User: The target is an Rrf2 family transcriptional regulator.

Target sequence: MVLHVLDVRFSSALTTLLFLAVAAEEGSALVSSTQLAERLGTNPSLVRKMVASLAKEGLVESVMGRTGGTRLARTPQDIPLTEVYLCAVGDKPLWTCRPEGEHEYRVSTRAAAYFERLTERAEQAVLRTLGDQTLADALHEMRCSEHSQPEPRK

Starting minibinder: SELEEIEEEEFLRIAKEEGVKKVSKRAIKVYLKFAKFFRNRGFPTDPYYVYSEFRERFPVLFRQ

Predicted starting complex, target first:
Amino acid sequence: MVLHVLDVRFSSALTTLLFLAVAAEEGSALVSSTQLAERLGTNPSLVRKMVASLAKEGLVESVMGRTGGTRLARTPQDIPLTEVYLCAVGDKPLWTCRPEGEHEYRVSTRAAAYFERLTERAEQAVLRTLGDQTLADALHEMRCSEHSQPEPRK
Amino acid sequence: SELEEIEEEEFLRIAKEEGVKKVSKRAIKVYLKFAKFFRNRGFPTDPYYVYSEFRERFPVLFRQ
Repeated sequence: MVLHVLDVRFSSALTTLLFLAVAAEEGSALVSSTQLAERLGTNPSLVRKMVASLAKEGLVESVMGRTGGTRLARTPQDIPLTEVYLCAVGDKPLWTCRPEGEHEYRVSTRAAAYFERLTERAEQAVLRTLGDQTLADALHEMRCSEHSQPEPRK
Repeated sequence: SELEEIEEEEFLRIAKEEGVKKVSKRAIKVYLKFAKFFRNRGFPTDPYYVYSEFRERFPVLFRQ
């Protein structure tokens, strides 16, 4: 039995790319797997797997060795958020229905069909929400949101 | 794969019909992943529909 509490595939990929974009602006050449793992709240082994996937798709570059690390392979303006999403989720749908046992056959079949349709509609909404946005747009929006928050009232 | 070869041919043909002079290797790679996402999730797979959806979300891949 495998239970997953959170699906962080897209948010981890996006957070990694945002962190790399900021690091590049600050003059850092490379960011280590340890630094990324600390930022993401995970371990370096899982980060290396995620980074390998991003590198395969040309989103990041990895340099091996003691002084190695990761950097963006393209400018933030040249990284569509939809590309990040496709890379991060792979072949797994947004939601999945656990296969049921024999005794629940009729109910789980109807539930599975319903969830498949609902998941398709949800993923269509995700693609619509991402639109033509780039990593640069995401970075800008994140920074503008921080500056535009109202001051607390006293 | 043979399916990806067909999808690439359809993409390039439609791009040419739409007046795109040159399609980068990157655009082809991303398109194939996008088309695979559509067919694996049960989205419509008509090549003109997939192309239109691709152009709306990836305009950066067609800029010079």

Reply: Every effect described here rests on how a model rates a predicted interface, so structures and outcomes alike are computed, not measured.

User: What does F43M/F58L do to the binder?

Reply: Phe43 lies against target Glu120, Glu123, Gln124 and Leu127, and Phe58 against target Pro80, Thr82 and Glu83. The pair is expected to enhance affinity, so this mutant becomes the template for further substitutions. Of those contacts, only the one with Leu127 goes, while binder Phe34 and Arg57 now reach Thr82. Slimmer side chains may let the binder settle better, though neither substitution can be credited alone.

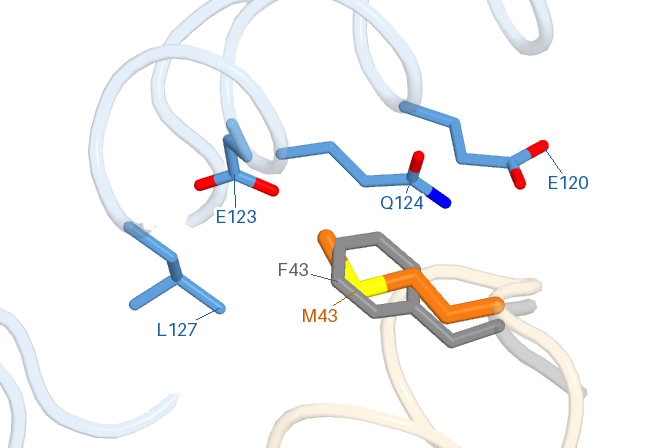
F43M beside target Glu120, Glu123, Gln124 and Leu127, with the old side chain gray, the new one orange and target residues blue. In every panel, a dashed line is a polar contact in that particular model; some don't hold up in repeat predictions, and the text doesn't count them.

User: What about R57Y?

Reply: Arg57 touches target Thr82, Leu127 and Gly131, and hydrogen-bonds to the Leu127 backbone. Affinity is expected to stay about the same, and the template is unchanged. Tyrosine gains target Arg128 but gives up Thr82 and the hydrogen bond, perhaps an even trade.

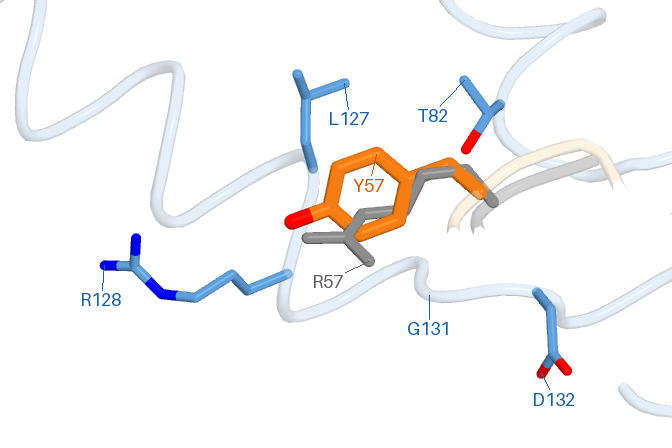
R57Y near target Thr82, Leu127, Arg128 and Gly131.

User: And R26Y/R41L?

Reply: Arg26 forms a salt bridge with target Glu83, close to target Arg74. Arg41 pairs with target Glu123 and hydrogen-bonds to the target backbone at Gly90 and Lys92. This mutant is expected to reduce affinity sharply. Tyr26 finds hydrogen bonds to target Glu57, Arg74 and Glu83, while Leu41 merely rests on target Pro93 and Glu123. Losing both salt bridges and the Arg41 backbone bonds probably outweighs the gains.

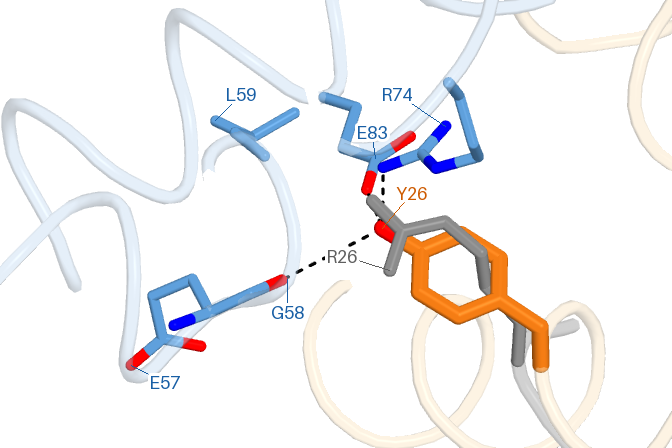
R26Y near target Glu57, Arg74 and Glu83.

User: What does R41S do alone?

Reply: It replaces the arginine linking target Gly90, Lys92 and Glu123, and is expected to reduce affinity. Serine keeps only a contact with Glu123, presumably because it is uncharged and too short to span the site.

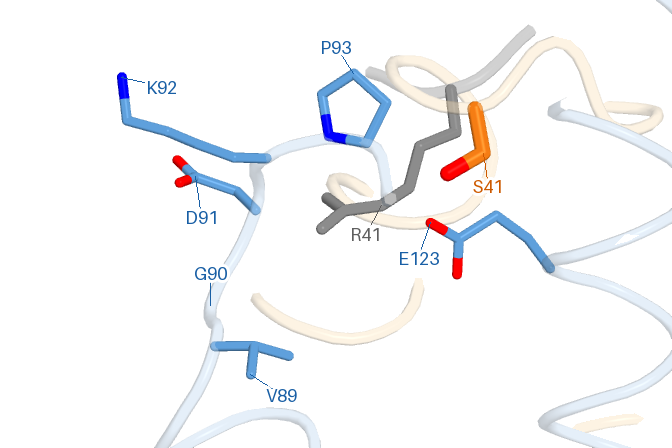
R41S near target Gly90, Lys92 and Glu123.

User: How about R41K/V60S?

Reply: Arg41 holds that same network, and Val60 sits on target Asp78 and Pro80. A large reduction in affinity is expected. The binder cannot be placed reliably, so no contacts show which substitution is responsible.

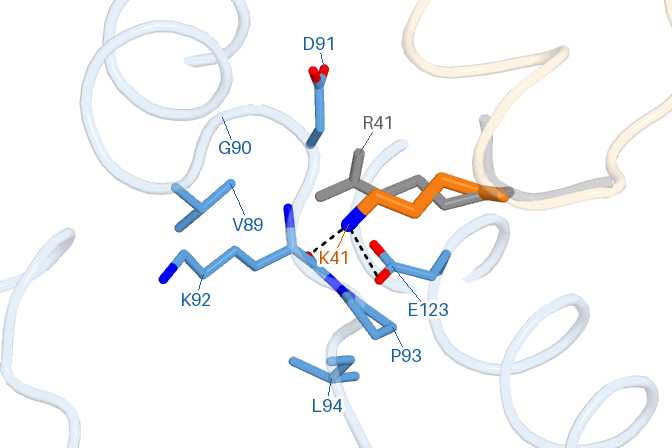
R41K near target Gly90, Lys92 and Glu123.

User: What happens with E56R?

Reply: Glu56 only grazes target Asp132. The substitution is expected to enhance affinity and joins the template. Arg56 is just as peripheral, so contacts do not explain the gain, though a positive charge may suit the acidic neighbor better.

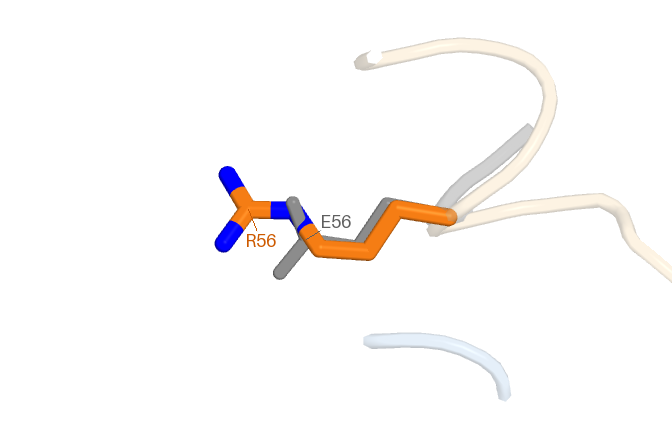
E56R, with no target residue close enough to draw.

User: And L61F?

Reply: Leu61 makes marginal contact with target Glu83. Little change in affinity is expected, so leucine stays. Phenylalanine brushes target Arg74, Pro80 and Glu83, while binder Arg26 swaps its Glu83 salt bridge for a backbone bond to target Glu57. These shifts may cancel.

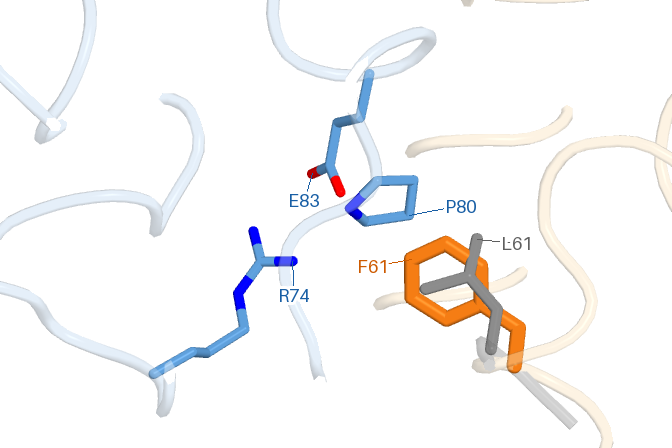
L61F near target Arg74, Pro80 and Glu83.

User: What about K36M/F37Y?

Reply: Lys36 pairs with target Asp91, and Phe37 nestles among target Tyr85, Leu86, Glu123 and Leu127. Together the substitutions are expected to reduce affinity. Met36 has no lasting contact, while Tyr37 keeps the hydrophobic partners, adds target Val89 and hydrogen-bonds to Glu123. The cost could come from the lost salt bridge, a hydroxyl in greasy surroundings, or both.

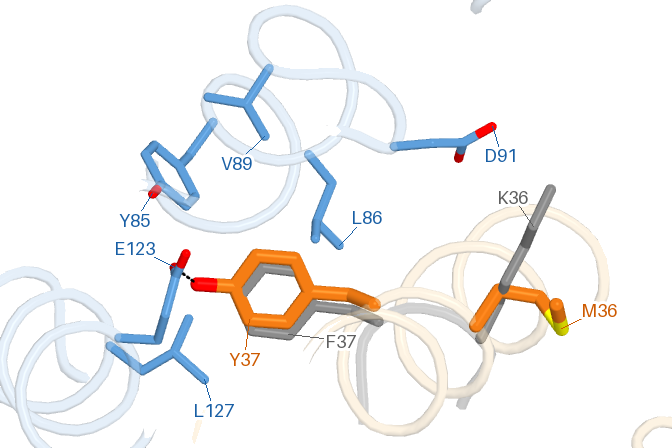
K36M/F37Y near target Tyr85, Leu86, Asp91 and Glu123.

User: How does R57N fare?

Reply: In this template, Arg57 leans on target Leu127 and bonds to its backbone. Expected affinity is essentially unchanged, and the template stands. Asparagine keeps that bond and adds others to target Thr82 and Gly131, but exposed hydrogen bonds compete with water and may add little.

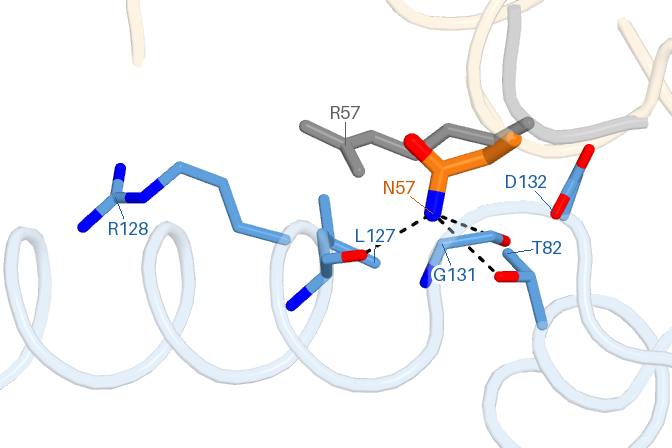
R57N near target Thr82, Leu127 and Gly131.

User: And K36R/F37E?

Reply: Lys36 again pairs with target Asp91, and Phe37 covers the target patch of Tyr85, Leu86 and Leu127. This mutant is expected to reduce affinity greatly, and it has no dependable pose. Since arginine preserves the charge at 36, a carboxylate facing the hydrophobic patch is a plausible cause, though not an isolated one.

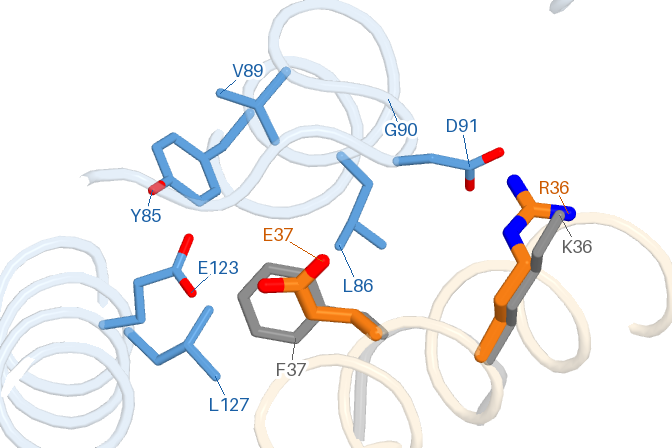
K36R/F37E laid onto the template's pose, near target Tyr85, Leu86, Asp91 and Leu127.

User: What does R26Y/K33N do?

Reply: Arg26 bridges to target Glu83, while Lys33 bridges to target Glu57 and lies along target Leu86. Strongly reduced affinity is expected. The binder's placement becomes uncertain, possibly because two charge pairs disappear at once.

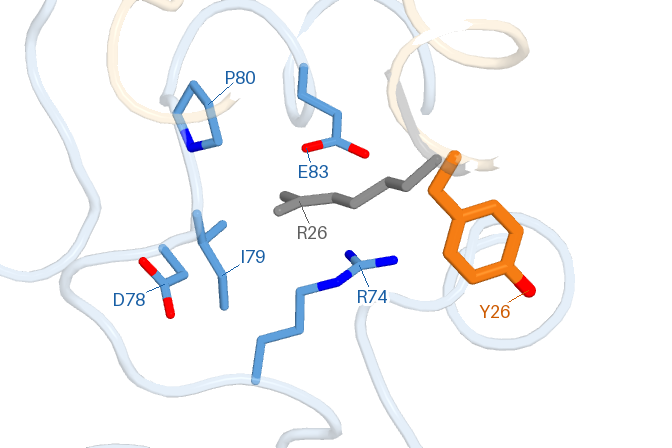
R26Y laid onto the template's pose, near target Arg74, Asp78 and Glu83.

User: How about R41K/R63E?

Reply: Arg41 ties together target Gly90, Lys92 and Glu123, whereas Arg63 hardly reaches target Gln77. The pair is expected to reduce affinity markedly. Lys41 retains the salt bridge and the Lys92 bond but misses Gly90, and Glu63 has no stable partner. A single amine may not replace arginine's branched set of donors, and the added negative charge could also hurt.

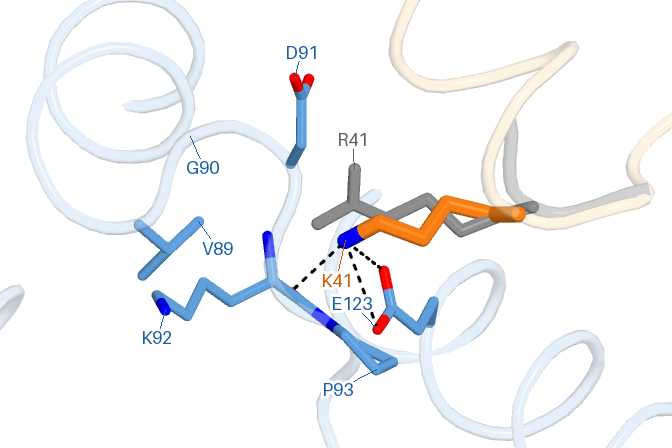
R41K near target Gly90, Asp91, Lys92 and Glu123.

User: And F37Y/L58E?

Reply: Phe37 occupies the hydrophobic patch, and Leu58 rests on target Pro80, Thr82 and Glu83. Expected affinity is much reduced, and no trustworthy pose emerges. Glu58 might be repelled by Glu83, though the tyrosine may share the blame.

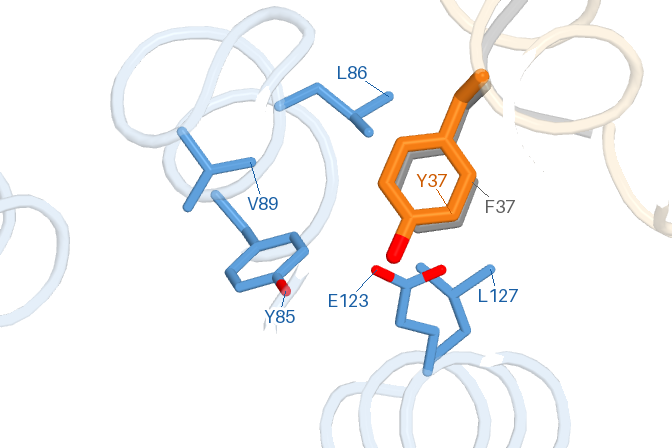
F37Y near target Tyr85, Leu86 and Leu127.

User: What happens with L61I?

Reply: Leu61 only skims target Glu83. The substitution is expected to reduce affinity. Isoleucine settles against target Pro80, which does not explain the loss.

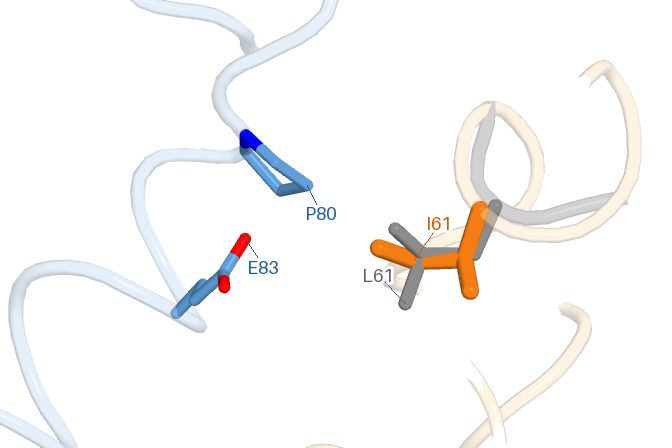
L61I near target Pro80 and Glu83.

User: What about R57Y on the current template?

Reply: Arg57 contacts target Leu127 and its backbone. This time the substitution is expected to enhance affinity, and it enters the template. The ring spreads across target Thr82, Leu127, Arg128 and Gly131, and that broader packing may help. The earlier R57Y mutant lacks both E56R and this Thr82 contact, suggesting that the benefit depends on the neighboring residue.

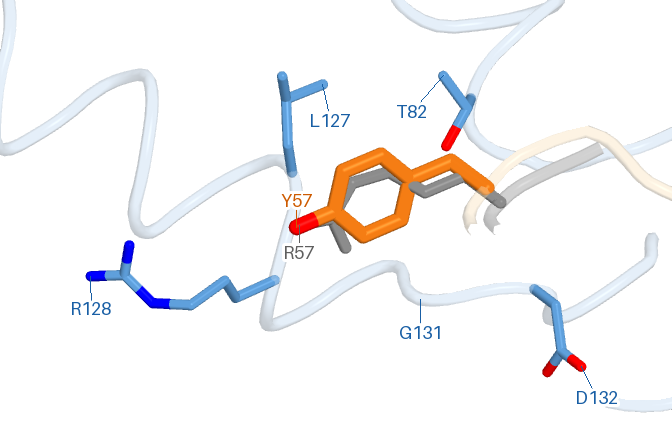
R57Y near target Thr82, Leu127, Arg128 and Gly131.

User: And R41A?

Reply: Arg41 still bonds to target Gly90, Lys92 and Glu123. Trimming it is expected to reduce affinity. Like serine, alanine only touches Glu123, and a new bond from binder Asn40 to the target's Asp91 backbone apparently cannot compensate.

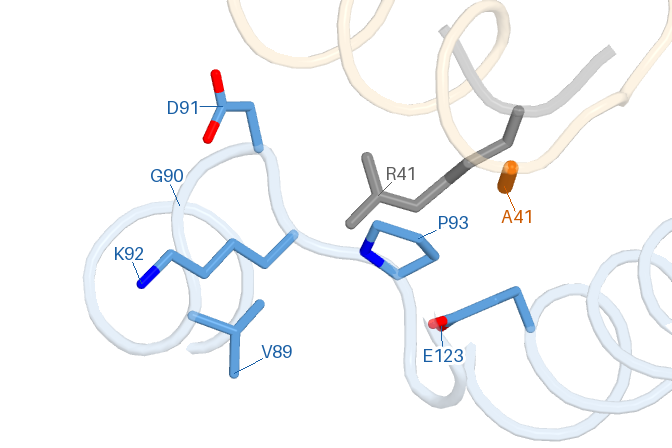
R41A near target Gly90, Asp91, Lys92 and Glu123.

User: What does M43K/P44A do?

Reply: Met43 lies against target Glu123 and Gln124, and Pro44 grazes the latter. A steep reduction in affinity is expected. Lys43 trades those contacts for a salt bridge with target Glu120, Ala44 makes no steady contact, and binder Arg41 loses its bond to target Gly90. Lost packing or a looser loop without proline may outweigh the new charge pair.

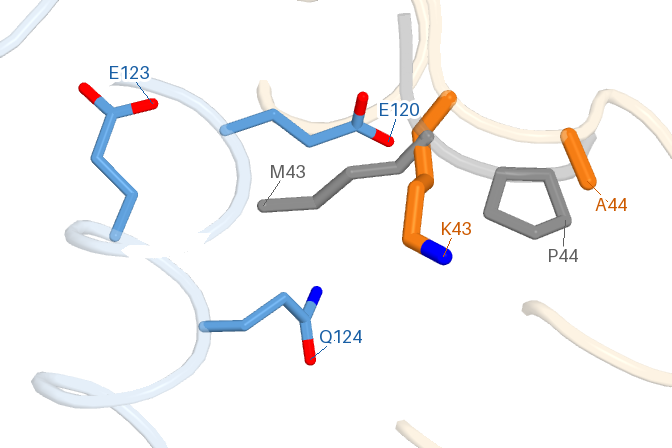
M43K/P44A near target Glu120, Glu123 and Gln124.

User: Which design comes out best?

Reply: The one carrying F43M/E56R/R57Y/F58L. Its interface is confidently predicted, and the substitutions are expected to enhance affinity greatly over the start.

Final sequence: SELEEIEEEEFLRIAKEEGVKKVSKRAIKVYLKFAKFFRNRGMPTDPYYVYSEFRRYLPVLFRQ

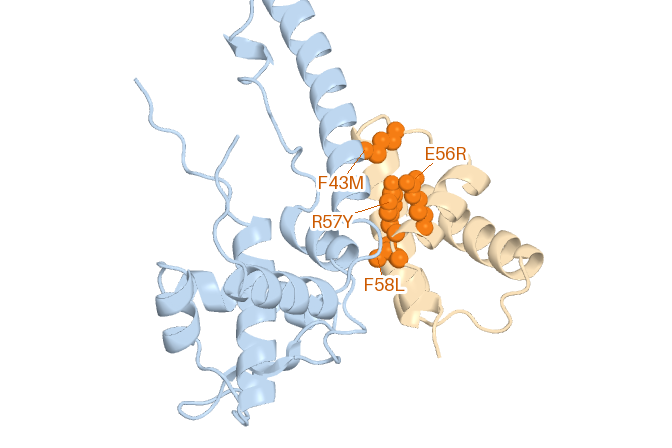
The final complex, with the target pale blue, the binder pale orange and side chains that differ from the start as orange spheres.

User: What does this target want from a binder?

Reply: The predictions favor a hydrophobic center ringed by positive charges. On the binder's second helix, Phe34, Phe37 and Phe38 cover the target's Tyr85, Leu86 and Leu127. Around them, binder Arg26, Lys33, Lys36 and Arg41 pair with target Glu83, Glu57, Asp91 and Glu123, respectively. Arginine at 41, which also grips the target backbone, has the clearest support, since serine and alanine each lower expected affinity on their own.

Toward the edges, the predictions favor Met43 together with Leu58, arginine at 56 and, beside it, tyrosine at 57. They disfavor isoleucine at 61 and mutants that remove salt bridges, put glutamate at 37 or 58, or combine Lys43 with Ala44, although much of that evidence comes from paired substitutions.